# Antibody Fv designs against the Clos_1766 MPN domain

The target is the MPN domain of the UPF0758 protein Clos_1766 from Alkaliphilus oremlandii. The site is mostly helix and loop, bringing together both ends of the domain.

Target sequence: KIKGPDDVSNLLMEEMRYLNKEIFNILLLTTKHDIIAIENISVGSLNASIVHPREVFNRAIKRSSSAIILAHNHPSGDPNPSGEDINITKRLIEAGNIIGISVLDHIIIGDGVYFSMKEHKLI

Starting Fv: VH: QVQLVQSGAEVKKPGSSVKVSCKASGGTAIVSMTSWVRQAPGQGLEYLGEVVMSIDSANYNKKFKGRVTITADKSTSTAYMELSSLRSEDTAVYYCARNDYGTSPNQPSEYYWGQGTMVTVSS VL: DVVMTQSPLSLPVTLGQPASISCRSSQSVVDSYGISLLNWFQQRPGQSPRRLIYKASNRSSGVPDRFSGSGSGTDFTLKISRVEAEDVGVYYCMQDAGKENTFGQGTKLEIK

The predicted pose of the binder on its target:
Amino acid sequence: KIKGPDDVSNLLMEEMRYLNKEIFNILLLTTKHDIIAIENISVGSLNASIVHPREVFNRAIKRSSSAIILAHNHPSGDPNPSGEDINITKRLIEAGNIIGISVLDHIIIGDGVYFSMKEHKLI
Amino acid sequence: QVQLVQSGAEVKKPGSSVKVSCKASGGTAIVSMTSWVRQAPGQGLEYLGEVVMSIDSANYNKKFKGRVTITADKSTSTAYMELSSLRSEDTAVYYCARNDYGTSPNQPSEYYWGQGTMVTVSS
Amino acid sequence: DVVMTQSPLSLPVTLGQPASISCRSSQSVVDSYGISLLNWFQQRPGQSPRRLIYKASNRSSGVPDRFSGSGSGTDFTLKISRVEAEDVGVYYCMQDAGKENTFGQGTKLEIK
Repeated sequence: KIKGPDDVSNLLMEEMRYLNKEIFNILLLTTKHDIIAIENISVGSLNASIVHPREVFNRAIKRSSSAIILAHNHPSGDPNPSGEDINITKRLIEAGNIIGISVLDHIIIGDGVYFSMKEHKLI
Repeated sequence: QVQLVQSGAEVKKPGSSVKVSCKASGGTAIVSMTSWVRQAPGQGLEYLGEVVMSIDSANYNKKFKGRVTITADKSTSTAYMELSSLRSEDTAVYYCARNDYGTSPNQPSEYYWGQGTMVTVSS
Repeated sequence: DVVMTQSPLSLPVTLGQPASISCRSSQSVVDSYGISLLNWFQQRPGQSPRRLIYKASNRSSGVPDRFSGSGSGTDFTLKISRVEAEDVGVYYCMQDAGKENTFGQGTKLEIK
């Protein structure tokens, strides 16, 4: 069902582009990339203490997910990642590799535009 | 539409360095990546590296690691490529190419090439 | 290192006839989503390249529909349904799935 970062953007853009706070969500996926659920992990400024592998993978394990996609918005409308966004993502990928639940991408939602970390080879 | 304008031709001596600029004009995408590609006389295209414009994060062809530095200045929409310790086999046309990612699910990415910069290395 | 191999390297064609260029990668160029990140570029004599095809089969803006791309994984094809005089040039495939982008050797298309 998810065949590319455009599909994630299609699903999330209108819901997330106008928010005035940062929202961090995960898309929980089957092996065929069908969406099991979309779950909110945090509200407010993104940092490693709040978006912790324990919180993310607890949700993923409970739903029997094969893979996840990370998504959050930037209220500024500029979808370009911060250093913290990148660091959090790399930490989650490392944990996912150990647990056996792949992190396929991290999509940042701006105002009508998105940034895919996978497309930009950041991950 | 977008035009990529590169700095002018250069004649260099072996052992010196060259820095080529690539400025985008005529429109700006918030999300873009600029690649550097060279073409020696009568030869094919060779990738040198690329940079994510917004965060100045670069990837390099390992063949050129240690000799090539690629940077971005997002405020001027300009990418730079510097090649050091020049040799006669570095004589080539150096191109920048820019991928401007789409702003919506139905808007395709656009891909532009600069006019090329001839760099001649001779004693 | 992903090696891209094109065939043929030289392609003389009669005006109005179809042309086909093959590109094979040494390993899969499929990303985590299952997208084949394979591009085709055209370089006319004396000009900068331009992109014809991205993601194996999507035509770039302004590219005539006589150009089509197909294939997935490791085997890809660029087809020109009816070759025109303006199609003379060198055609390159390029993968951007790996850490480093890599180009094929190029296929020189000529009118015979």

All structures and binding outcomes here are computed predictions, not measurements. Binder residues are labelled heavy or light, and numbering is sequential along each chain.

## Design 1: heavy Ser57→Ile

Heavy Ser57, in CDR-H2, only grazes target Leu122. The short version for this change: likely better binding, so it enters the working design. Isoleucine rests against the leucine, probably burying nonpolar surface that serine cannot cover.

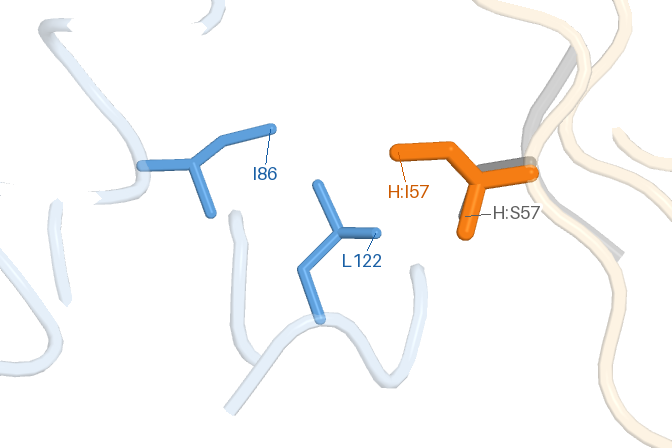
Heavy Ser57→Ile, with the old side chain gray, the new one orange, and target Ile86 and Leu122 blue. Throughout, dashed lines are the polar contacts of just the one model drawn; the text goes by what most predictions agree on, which may be fewer bonds.

## Design 2: heavy Ile30→Asp / heavy Tyr101→Arg / light Tyr33→Ser

Heavy Ile30 (CDR-H1) contacts target Pro79 and Asn80, and heavy Tyr101 (CDR-H3) meets target Glu119 and His120. Light Tyr33 (CDR-L1) covers target Ile2 through Pro5 and hydrogen-bonds to target Asp105.

As a result of these changes, much predicted affinity toward the target is lost, and they are dropped. The pose shifts. Arginine forms a salt bridge with target Glu119, but aspartate and serine hardly reach the target. Losing the light-chain ring is a plausible cause, though not isolated.

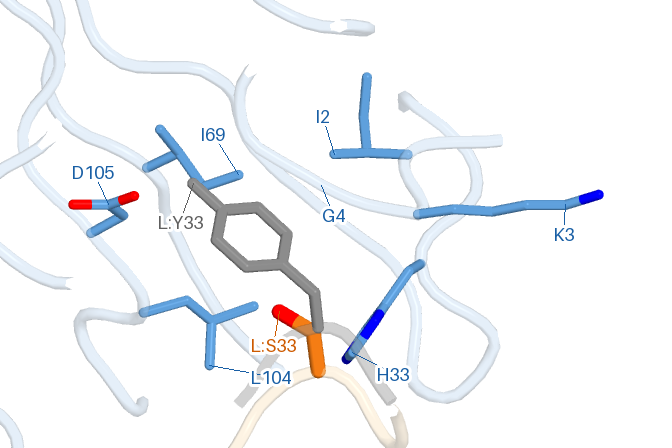
Light Tyr33→Ser with target Ile2, Lys3, His33, Leu104 and Asp105.

## Design 3: heavy Tyr101→Asn / heavy Thr103→Phe / light Tyr33→Val

Both tyrosines change again, alongside heavy Thr103 (CDR-H3), which touches target Val113 and pairs backbones with target Tyr114. As a result, predicted affinity decreases sharply, and the working design stands. The complex cannot be placed reliably, so blaming the lost tyrosine contacts is only an inference.

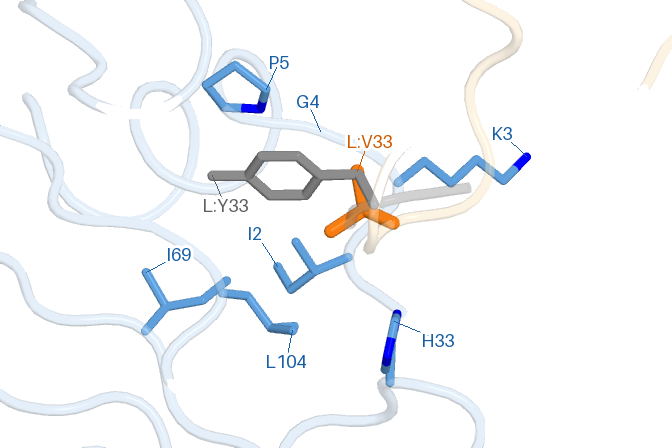
Light Tyr33→Val with target Ile2, Lys3, Gly4 and Pro5.

## Design 4: heavy Thr103→Ser

The threonine beside target Val113 and Tyr114 now changes alone. Carrying serine, the binder is essentially unchanged in predicted binding relative to the working design, which keeps threonine. The backbone pairing moves to target Val113, suggesting that the methyl group is dispensable.

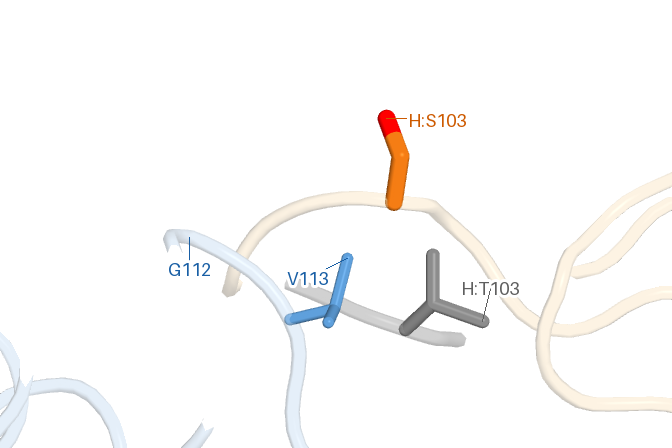
Heavy Thr103→Ser with target Gly112 and Val113, the old binder overlaid on the new pose.

## Design 5: heavy Asn59→Tyr / heavy Thr103→Ile / heavy Pro105→Leu

Heavy Asn59 (CDR-H2) brushes target His120 and Lys121. In CDR-H3, heavy Thr103 pairs with target Tyr114 and heavy Pro105 rests on target Asn10. The short version for this set: likely no change in binding, and it is not kept.

Tyrosine bonds to the backbone of target His120 and Lys121, and leucine retains proline's contact. Isoleucine makes little contact, however, and heavy Ile57 leaves target Leu122, so gains and losses may cancel.

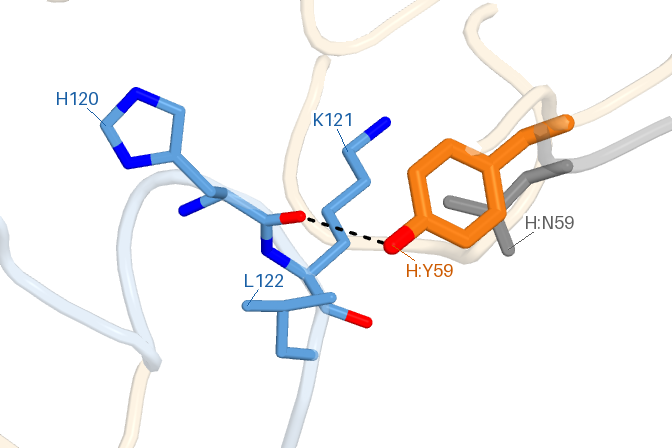
Heavy Asn59→Tyr with target His120, Lys121 and Leu122.

## Design 6: light Gly98→Gln

Light Gly98 (CDR-L3) hydrogen-bonds through its backbone to target Lys121. With glutamine, predicted affinity toward the target is neither gained nor lost, and glycine stays. The bond survives, presumably because it needs no side chain.

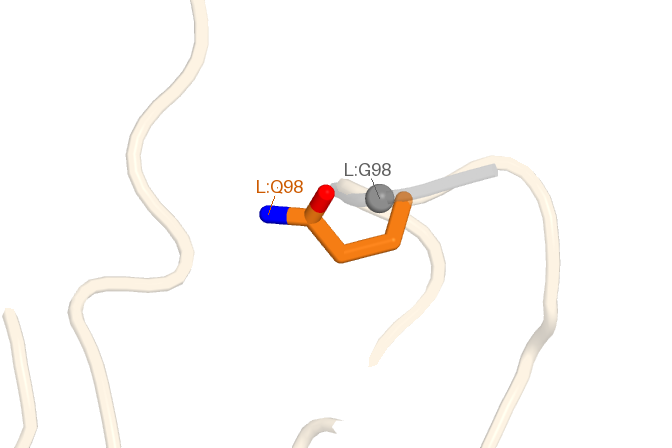
Light Gly98→Gln, with no target residue near enough to draw.

## Design 7: heavy Ile30→Thr / heavy Val52→Thr / heavy Tyr101→His

Heavy Ile30 lies against target Pro79, heavy Val52 (CDR-H2) against target Phe115 and His120, and heavy Tyr101 against target Glu119 and His120. As a result of the changes, predicted affinity increases slightly, and all three join the working design.

This packing persists: threonine mimics valine's shape, and histidine still offers a flat ring. Hydrogen bonds from heavy positions 30 and 101 disappear, so the contacts do not explain the gain.

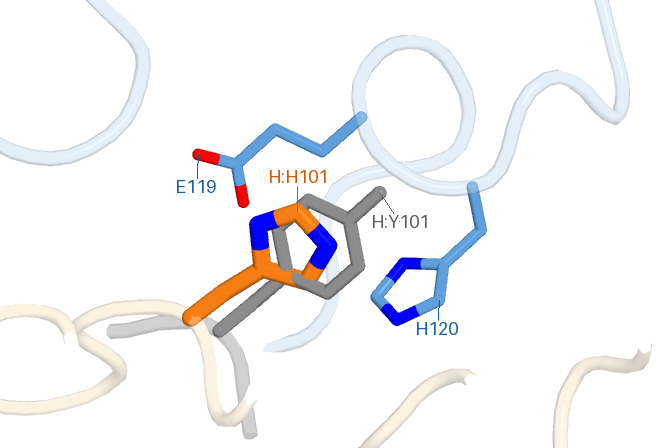
Heavy Tyr101→His with target Glu119 and His120.

## Design 8: heavy Gly102→Ser

The backbone of heavy Gly102 (CDR-H3) bonds to target Tyr114. Carrying serine, the binder is expected to bind much like the working design, which retains glycine. The same bond forms, and the hydroxyl apparently adds little.

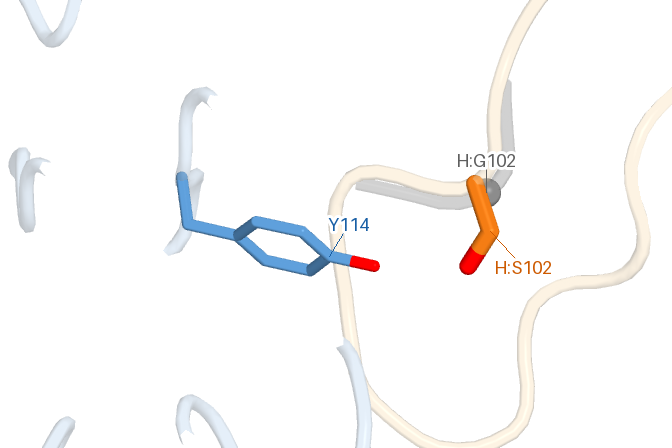
Heavy Gly102→Ser beside target Tyr114.

## Design 9: light Ser60→Asp

Light Ser60 (CDR-L2) has no consistent target contact. The short version for aspartate: likely no change in predicted binding, so serine remains. The new charge also finds no partner, probably lying too far from the interface.

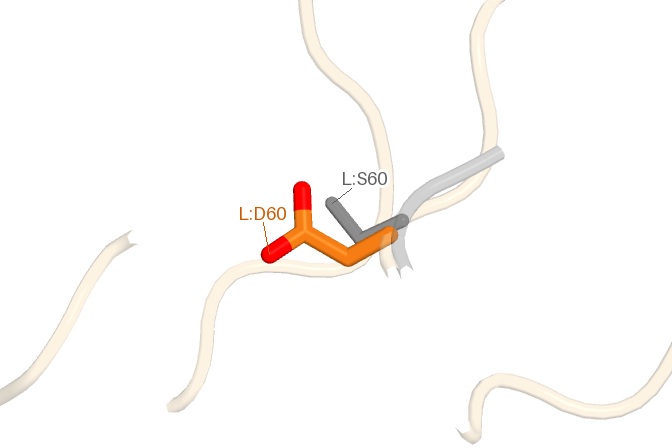
Light Ser60→Asp, with no target residue within drawing range.

## Design 10: heavy Met53→Pro / heavy Thr103→Ser / light Asn58→Thr

Heavy Thr103 pairs backbones with target Tyr114, while heavy Met53 (CDR-H2) and light Asn58 (CDR-L2) make no lasting target contact. As a result of these changes, predicted affinity toward the target is gained, and this becomes the working design.

Serine keeps the pairing, and the other two remain out of contact. Nearby, heavy Ser104 and Asn106 gain hydrogen bonds to target Gly112 and Asn10, respectively. Proline may stiffen its loop, but no single change can be credited, and the serine alone is neutral in design 4.

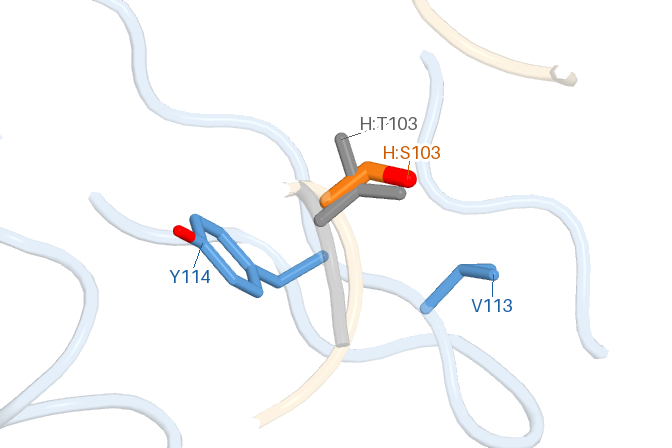
Heavy Thr103→Ser with target Val113 and Tyr114.

## Design 11: heavy Thr52→Ile / heavy Gly102→Ser / light Lys99→Leu

Heavy Thr52 sits against target Phe115 and His120, heavy Gly102 bonds to target Tyr114, and light Lys99 (CDR-L3) skims target Lys121. With these changes, modelled affinity decreases, and none is kept.

Isoleucine trades target Phe115 for Leu122, serine adds a bond to target Asp6, and leucine stays peripheral. Since the serine alone is neutral in design 8, one possibility is that isoleucine is too large for a spot that accepts valine and threonine.

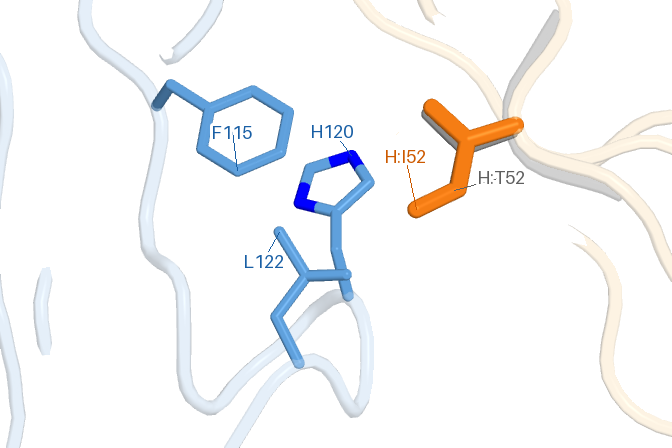
Heavy Thr52→Ile with target Phe115, His120 and Leu122.

## Design 12: heavy Ser103→Val / heavy Asn106→Gln / light Ser32→Trp

Heavy Ser103 hydrogen-bonds to target Tyr114, heavy Asn106 (CDR-H3) to target Asp6 and Asn10, and light Ser32 (CDR-L1) to target Leu104. Carrying the replacements, the binder is impaired in predicted binding relative to the working design, which stands.

Tryptophan spreads across target Ile2, Leu29, His33, Ile69 and their neighbours. Yet valine swaps backbone pairing for packing, and glutamine disengages. The lost CDR-H3 bonds may outweigh the added surface, or tryptophan may crowd the site.

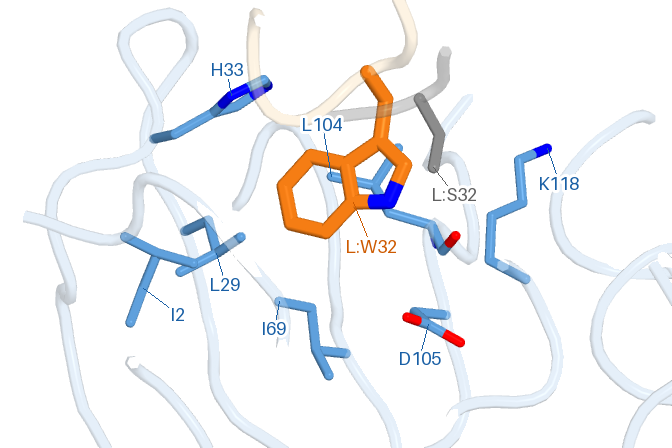
Light Ser32→Trp with target Ile2, Leu29, His33, Ile69 and Leu104.

## Design 13: heavy Thr30→His / heavy Ser54→Asn / light Ile35→Glu

Heavy Thr30 now lacks a stable contact, heavy Ser54 (CDR-H2) bonds to target Asn80, and light Ile35 (CDR-L1) leans on target Lys3. The short version for this set: likely no change in binding, and it is left out.

Histidine and asparagine make only glancing contact. Glutamate meets the lysine without forming a salt bridge, which may be why its charge brings no evident benefit.

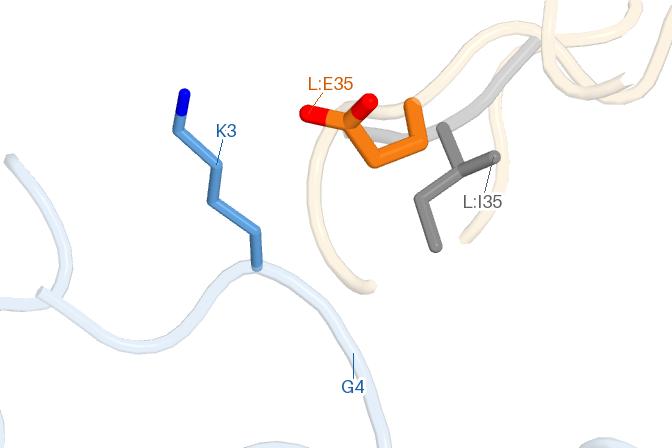
Light Ile35→Glu with target Lys3 and Gly4.

## Design 14: light Ser32→Thr

Light Ser32 touches target Leu104 and bonds to its backbone. With threonine, expected affinity is neither gained nor lost, so serine stays. The conserved hydroxyl probably preserves the bond, while a new contact with target Lys118 seems to add little.

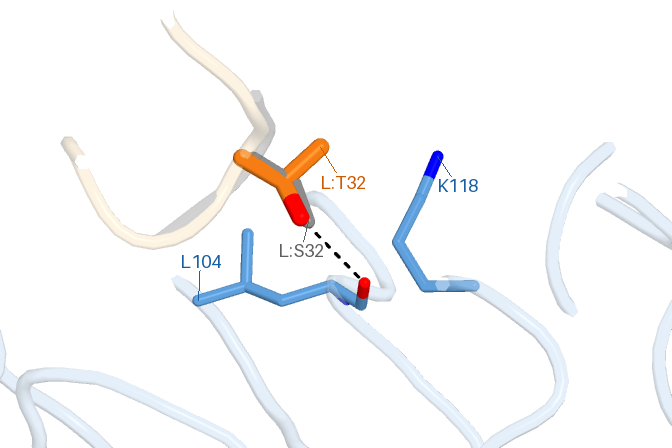
Light Ser32→Thr with target Leu104 and Lys118.

## The resulting design

Design 10 is the best overall, with a confidently modelled interface and far better predicted binding than the start. It carries heavy Ile30→Thr / Val52→Thr / Met53→Pro / Ser57→Ile / Tyr101→His / Thr103→Ser and light Asn58→Thr.

Final Fv: VH: QVQLVQSGAEVKKPGSSVKVSCKASGGTATVSMTSWVRQAPGQGLEYLGEVTPSIDIANYNKKFKGRVTITADKSTSTAYMELSSLRSEDTAVYYCARNDHGSSPNQPSEYYWGQGTMVTVSS VL: DVVMTQSPLSLPVTLGQPASISCRSSQSVVDSYGISLLNWFQQRPGQSPRRLIYKASTRSSGVPDRFSGSGSGTDFTLKISRVEAEDVGVYYCMQDAGKENTFGQGTKLEIK

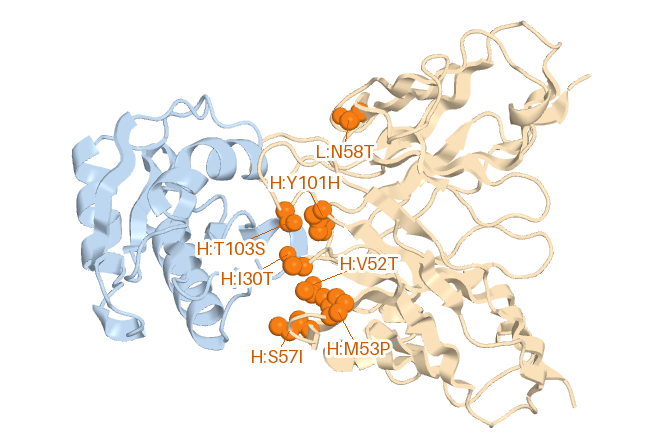
The whole final complex, with the target pale blue, the binder pale orange and side chains that differ from the start as orange spheres.

## What this target wants

The predictions favor nonpolar cover over target Leu122 from heavy Ile57, the only gain traced to a single change, alongside heavy Ile55. Around target His120, they favor a compact branched residue at heavy 52 and a ring at heavy 101. Small residues at heavy 102 and 103 suit backbone bonding to target Tyr114, while the untested heavy Glu50 and light Asn101 give target Lys121 polar partners.

On the light chain, the predictions favor tyrosine at 33 against the target's N-terminal stretch and a small hydroxyl residue at 32. They caution against shrinking light Tyr33 or enlarging heavy Thr52, heavy Asn106 or, beyond threonine, light Ser32, although each warning comes from combined changes.